This site on the DUF2513 domain-containing protein asks a binder to handle two kinds of chemistry at once. Its strands expose phenylalanine, methionine and tryptophan, while the adjoining loops carry several carboxylates and a lysine. The starting design, a helical minibinder of 89 residues, spanned both surfaces.

Target: MKRDMDLIRRIALAIEELPPDEPLKDLPGVDAHVFALHAQWMQEAGLVTATLHPSNGREPADFAMIWRLTWNGCEFAEAVRSDTLWAKAKKQVIAPSSSWTFGVLTDWLKSEITNGLSKIAGS

Starting binder: SKAALRAGEDRLFRAVRRGIRVTKEDIIRDFGISESQFDEIYAEFNEYHPEAAGILEDEAADPKSREYIRKMYILIHFLYLVFKRRYLQ

Backbone model:
Amino acid sequence: MKRDMDLIRRIALAIEELPPDEPLKDLPGVDAHVFALHAQWMQEAGLVTATLHPSNGREPADFAMIWRLTWNGCEFAEAVRSDTLWAKAKKQVIAPSSSWTFGVLTDWLKSEITNGLSKIAGS
Amino acid sequence: SKAALRAGEDRLFRAVRRGIRVTKEDIIRDFGISESQFDEIYAEFNEYHPEAAGILEDEAADPKSREYIRKMYILIHFLYLVFKRRYLQ
């Protein structure tokens, strides 16, 4: 199974909307095993803290509760909040025929945000 | 039904967030499950989640504590997932 970057975005934004101390345990239309695996990947990437089971890191998780975004998770959520920018990222970076990494995606998003600020400043 | 099970989980989560001690009887009632179904799944939970095992028997646990609330969230969601998978397919 490939990482579903739309789901990773949904998860990050959904965690932000929760009251303090409430975990994210599921999302509408998302199978529990798919949710748990993506929670595991997001924790490995340093975006969230979660309770996972199994927790040994060798097996795919089939249970997850996500407690919070990390600092880097908050930065990711902010970078992907814009629907317009996200649609552009999917066309230009996350294309099925492209070679990309998460680092390339985050660098591209940062560059696009910076360019938008320069345009506002009259560049 | 899946909708009734979800509503039961939501009610139980609300009680836990308010610092209300949730009992075996509350869970059975709100999920609409039998005592034998509960006992079977709770035994599995205690093996599967040793970090939260025995939470319902822990009379000294403070229902307003962060630790209790987190363990109860894990238990309630585990029961929801196992019951949904086992009995609602």

The binder's fourth helix lay across target F63, M65 and W67, its first helix faced target E22, K25 and D26, and the end of its third helix met target H53. All structures and effects here were computed, and none has been confirmed by experiment. Each mutant was made from and compared with the reference, the best design up to that point.

## Y48A in helix 3

Y48A made the modelled interaction stronger, and the mutant became the reference. Alanine kept both the tyrosine's packing against target H53 and its backbone hydrogen bond to that residue, so the ring appeared dispensable. Elsewhere, binder F13 reached target M65 and binder R85 gained a hydrogen bond to the backbone of target D62, while binder H49 lost touch with H53. Removing the bulk may have let the binder settle differently.

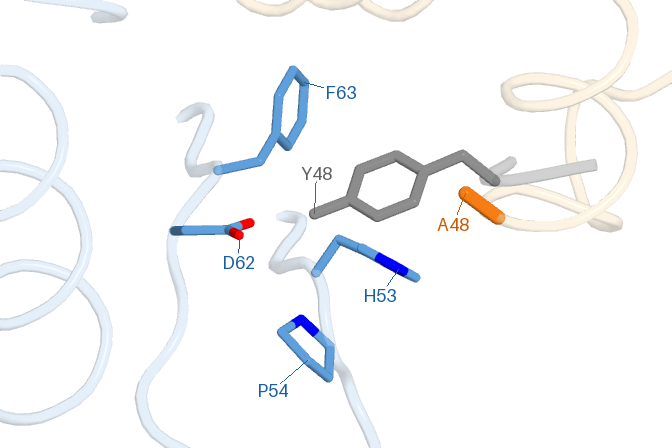
Y48A near target H53, P54, D62 and F63, with the old side chain gray, the new one orange and target residues blue. The close-ups each come from a single predicted structure, whose polar contacts are dashed; the description keeps to bonds found in a majority of the models.

## R17Y in helix 1

R17Y was expected to reduce affinity sharply. The arginine had rested against target E22 and formed a salt bridge with it, whereas the uncharged tyrosine only grazed target P19. The hydrogen bond from binder A48 to target H53 also went, but the lost ion pair seemed the likelier cause.

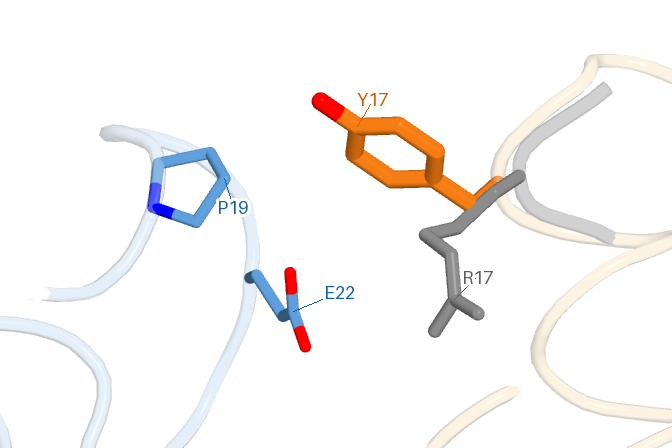
R17Y with target P19 and E22.

## R17N in helix 1

With R17N, the modelled interaction again became much weaker. Asparagine still touched target E22 and even hydrogen-bonded to it, but could not form a salt bridge. Binder H49 regained target H53, and binder R85 lost its packing against target H33. Together, the two mutants suggested that position 17 needed arginine's charge, and perhaps its reach.

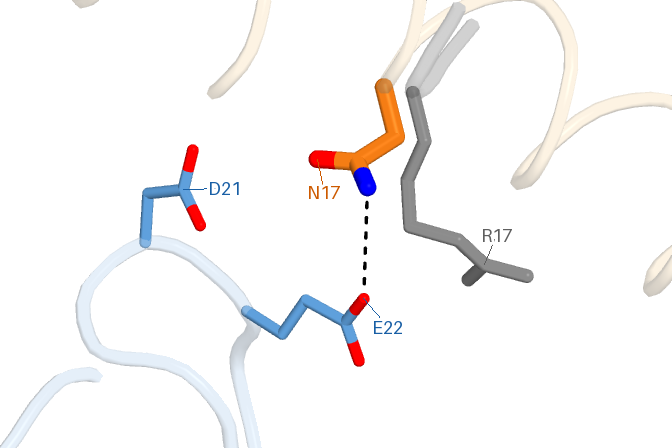
R17N beside target D21 and E22.

## E9M in helix 1

E9M greatly weakened the modelled interaction. The glutamate had lain along target K25 and paired with its charge, despite the like charge of target D26 nearby. Methionine cannot make that salt bridge, which plausibly explained the loss, although the mutant could not be placed reliably enough to read its contacts.

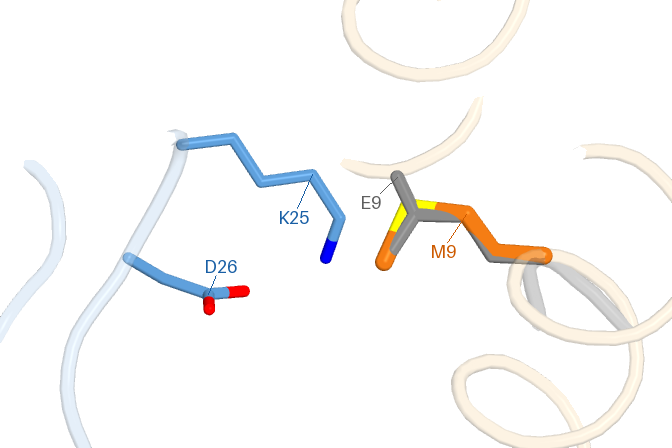
E9M laid onto the reference pose, with target K25 and D26.

## R70F in helix 4

Reduced affinity was predicted for R70F. Both side chains lay against target W67, though binder R85 lost its packing against target H33. An arginine can interact with an indole through its positive charge, and a phenyl ring may have been a poorer partner here.

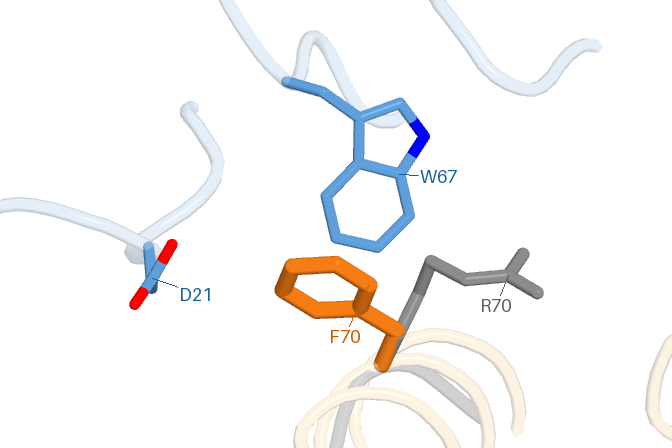
R70F with target D21 and W67.

## R70I in helix 4

R70I left the modelled interaction much weaker. Contact with target W67 again survived, but binder R85 lost both its packing against target H33 and its hydrogen bond to target D62. The short, branched, neutral side chain may have changed how the whole helix sat.

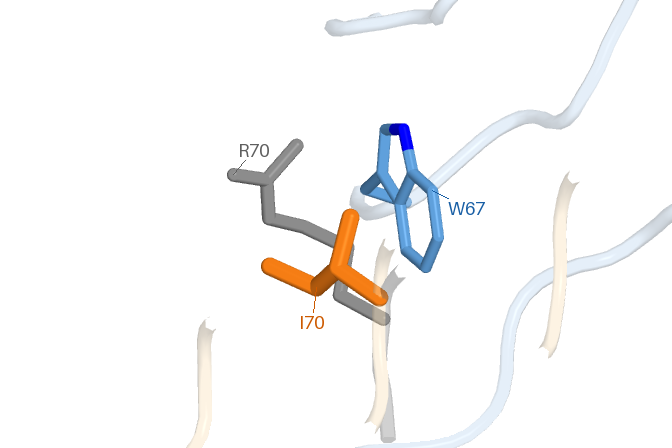
R70I next to target W67.

## E51D in the loop

E51D made essentially no difference to predicted affinity and was not kept. The glutamate had only brushed target T51, and the shorter aspartate found no lasting partner. Binder F13 also slipped off target M65, apparently at little cost.

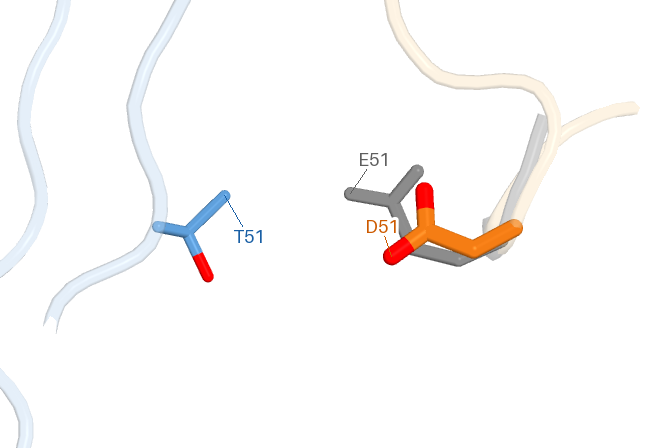
E51D with target T51.

## I74M in helix 4

The modelled interaction got weaker with I74M. Isoleucine had nestled among target T51, F63, M65 and W67, and methionine kept all of these except F63. Binder H49 picked up target H53, while binder R85 came away from target H33. Since both side chains are hydrophobic, the branched shape of isoleucine probably mattered.

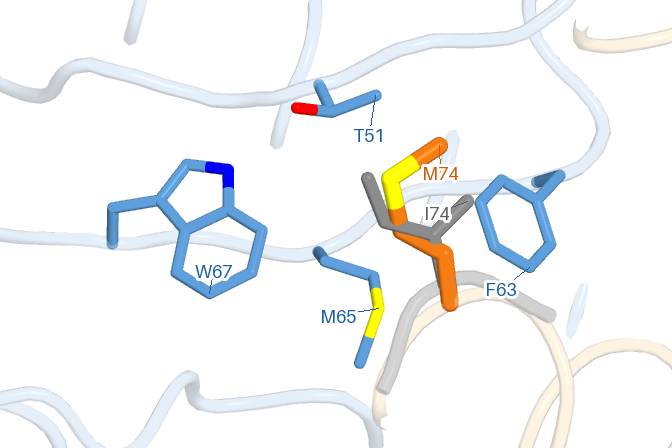
I74M among target T51, F63, M65 and W67.

## I69K in helix 4

I69K was expected to enhance affinity, and it joined Y48A in the reference. Neither residue made a persistent contact with the target, so the contacts did not explain the gain. Lysine might have suited a solvent-facing position or complemented the acidic loops from a distance, but both ideas are conjecture.

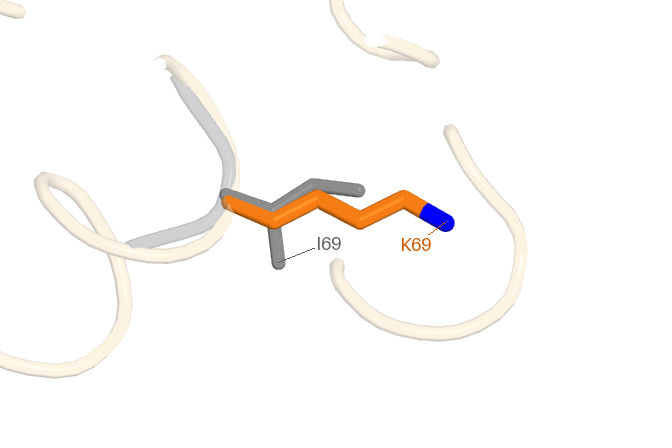
I69K, with no target residue close enough to be drawn.

## Y73W in helix 4

After Y73W the modelled interaction was about as strong as before, so tyrosine stayed. It had touched target P23, M65 and W67, whereas tryptophan lay against target E22 and P23. The new loop contact may have offset those given up on the strands.

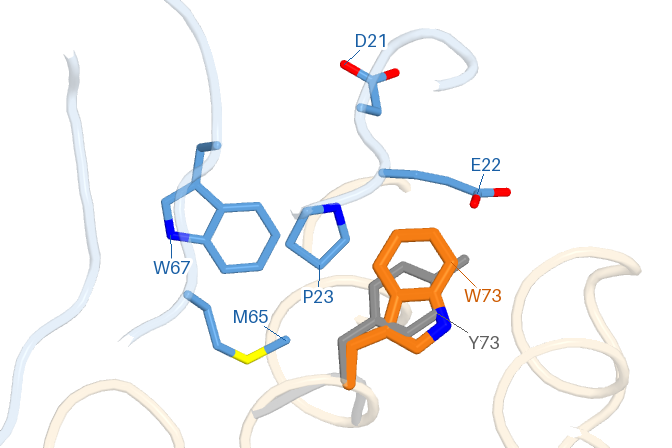
Y73W with target D21, E22, P23, M65 and W67.

## R66H in helix 4

Predicted affinity hardly moved with R66H, and the mutation was set aside. Histidine preserved the arginine's contact with target D21 but not its salt bridge. This ion pair therefore seemed to contribute much less than the one made by binder R17.

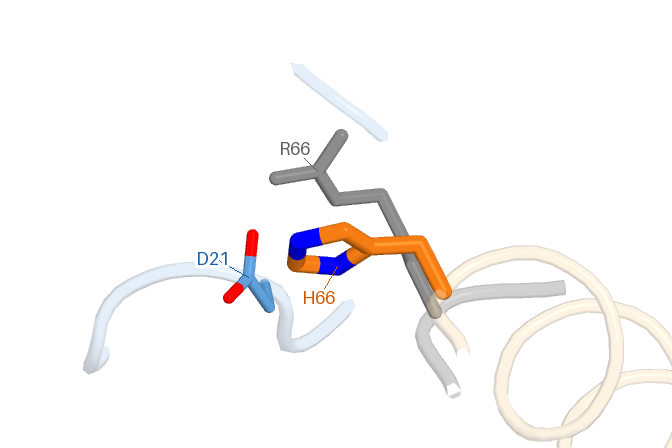
R66H beside target D21.

## I74K in helix 4

I74K was predicted to reduce affinity severely. Like methionine, lysine retained target T51, M65 and W67 and lost F63, but it also brought a charge onto a largely nonpolar patch, where shedding water was probably costly. The disturbance spread: binder R17 and Y73 lost their packing against target E22 and M65, respectively, and binder A48 lost its hydrogen bond to target H53.

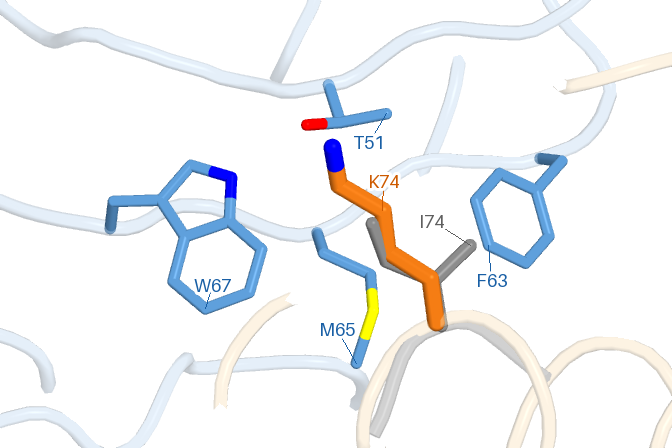
I74K among target T51, F63, M65 and W67.

## R6Q in helix 1

R6Q left the modelled interaction practically unchanged and was not carried forward. Arginine had formed a salt bridge with target D26 while sitting near the positive charge of target K25. Glutamine engaged neither, so an attraction and a repulsion may have disappeared together. The hydrogen bond from binder A48 to target H53 went too, without evident penalty.

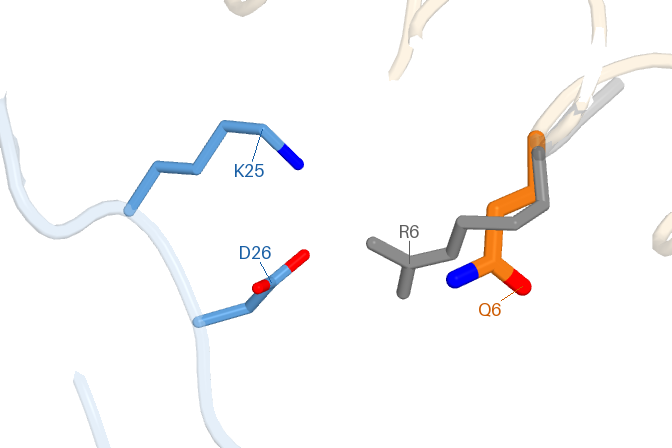
R6Q with target K25 and D26.

## I28L in helix 2

No real change in affinity was expected from I28L, and the reference stood. Neither isomer had a stable contact with the target, which fitted a neutral result. Once more, binder A48 lost its hydrogen bond to target H53 to little effect.

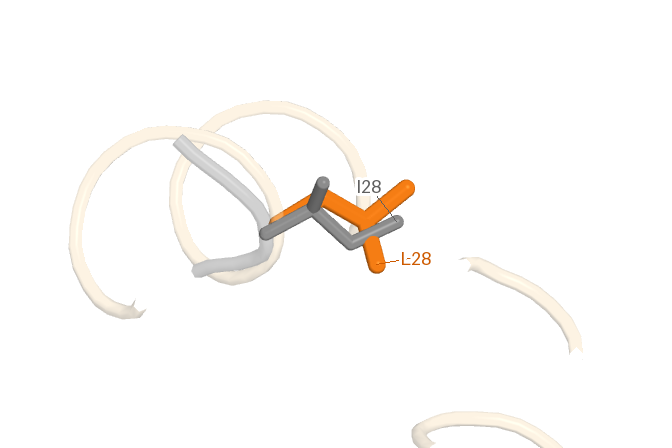
I28L, with no target residue near enough to show.

## H49F in the loop

H49F strengthened the modelled interaction and entered the reference. Histidine had touched only target F63, whereas phenylalanine reached target T51 and H53 as well. The larger, nonpolar ring presumably covered this part of the strands more completely, and the gain came despite the loss of binder A48's hydrogen bond to H53.

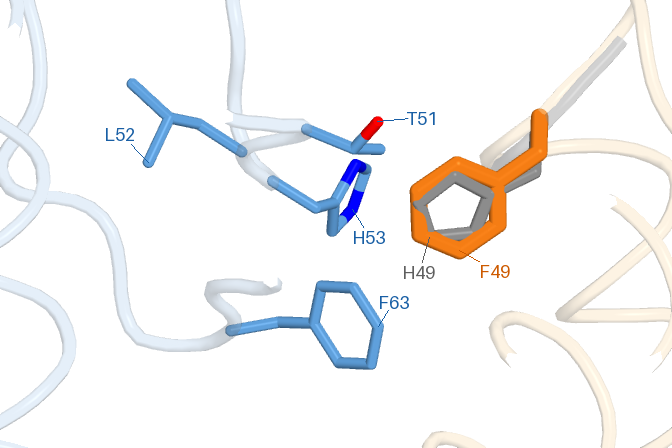
H49F with target T51, L52, H53 and F63.

## R70K in helix 4

With R70K, predicted affinity held level, and arginine was retained. Lysine lay against target W67, as every residue tried here had done. Since only lysine matched arginine, a long, positively charged side chain seemed to matter more than contact alone, perhaps through a cation–π interaction or attraction to the nearby acidic loop.

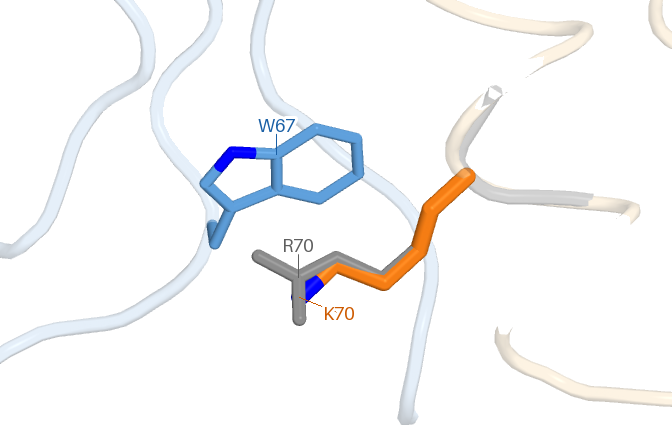
R70K next to target W67.

## The resulting design

The best design carried Y48A, H49F and I69K. Its interface was predicted with confidence, and its modelled interaction was much stronger than that of the starting binder.

Final binder: SKAALRAGEDRLFRAVRRGIRVTKEDIIRDFGISESQFDEIYAEFNEAFPEAAGILEDEAADPKSREYKRKMYILIHFLYLVFKRRYLQ

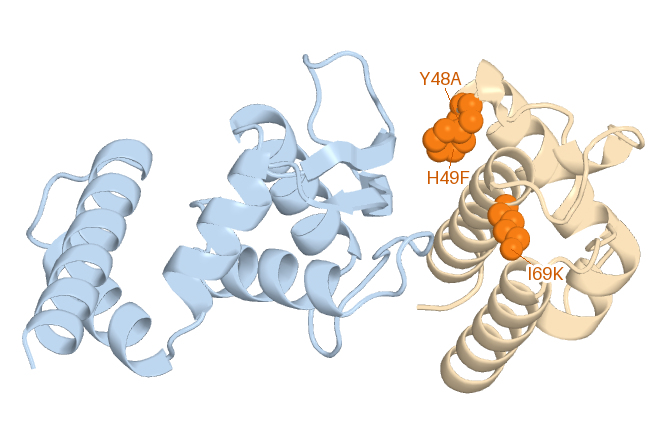
The final complex, with the target pale blue, the binder pale orange and the side chains changed by Y48A, H49F and I69K as orange spheres.

## What this target wants

Over the strands, the predictions favored closely fitting nonpolar side chains. Binder F49, I74, H77, F78 and L81 gathered around target F63, with phenylalanine preferred to histidine at 49 and branched isoleucine best among those tried at 74. Beside them, a small residue did better than tyrosine at binder position 48, and either aromatic residue tested served at 73.

Around that patch, the predictions favored particular charges: binder E9 opposite target K25, binder R17 opposite target E22, and arginine or lysine at binder position 70 against target W67. Lysine was also preferred at 69, without direct contact, whereas the salt bridges of binder R6 and R66 appeared optional. On this computed evidence, the things to avoid were neutral replacements at binder positions 9, 17 and 70, and an unbranched side chain at 74, above all a charged one.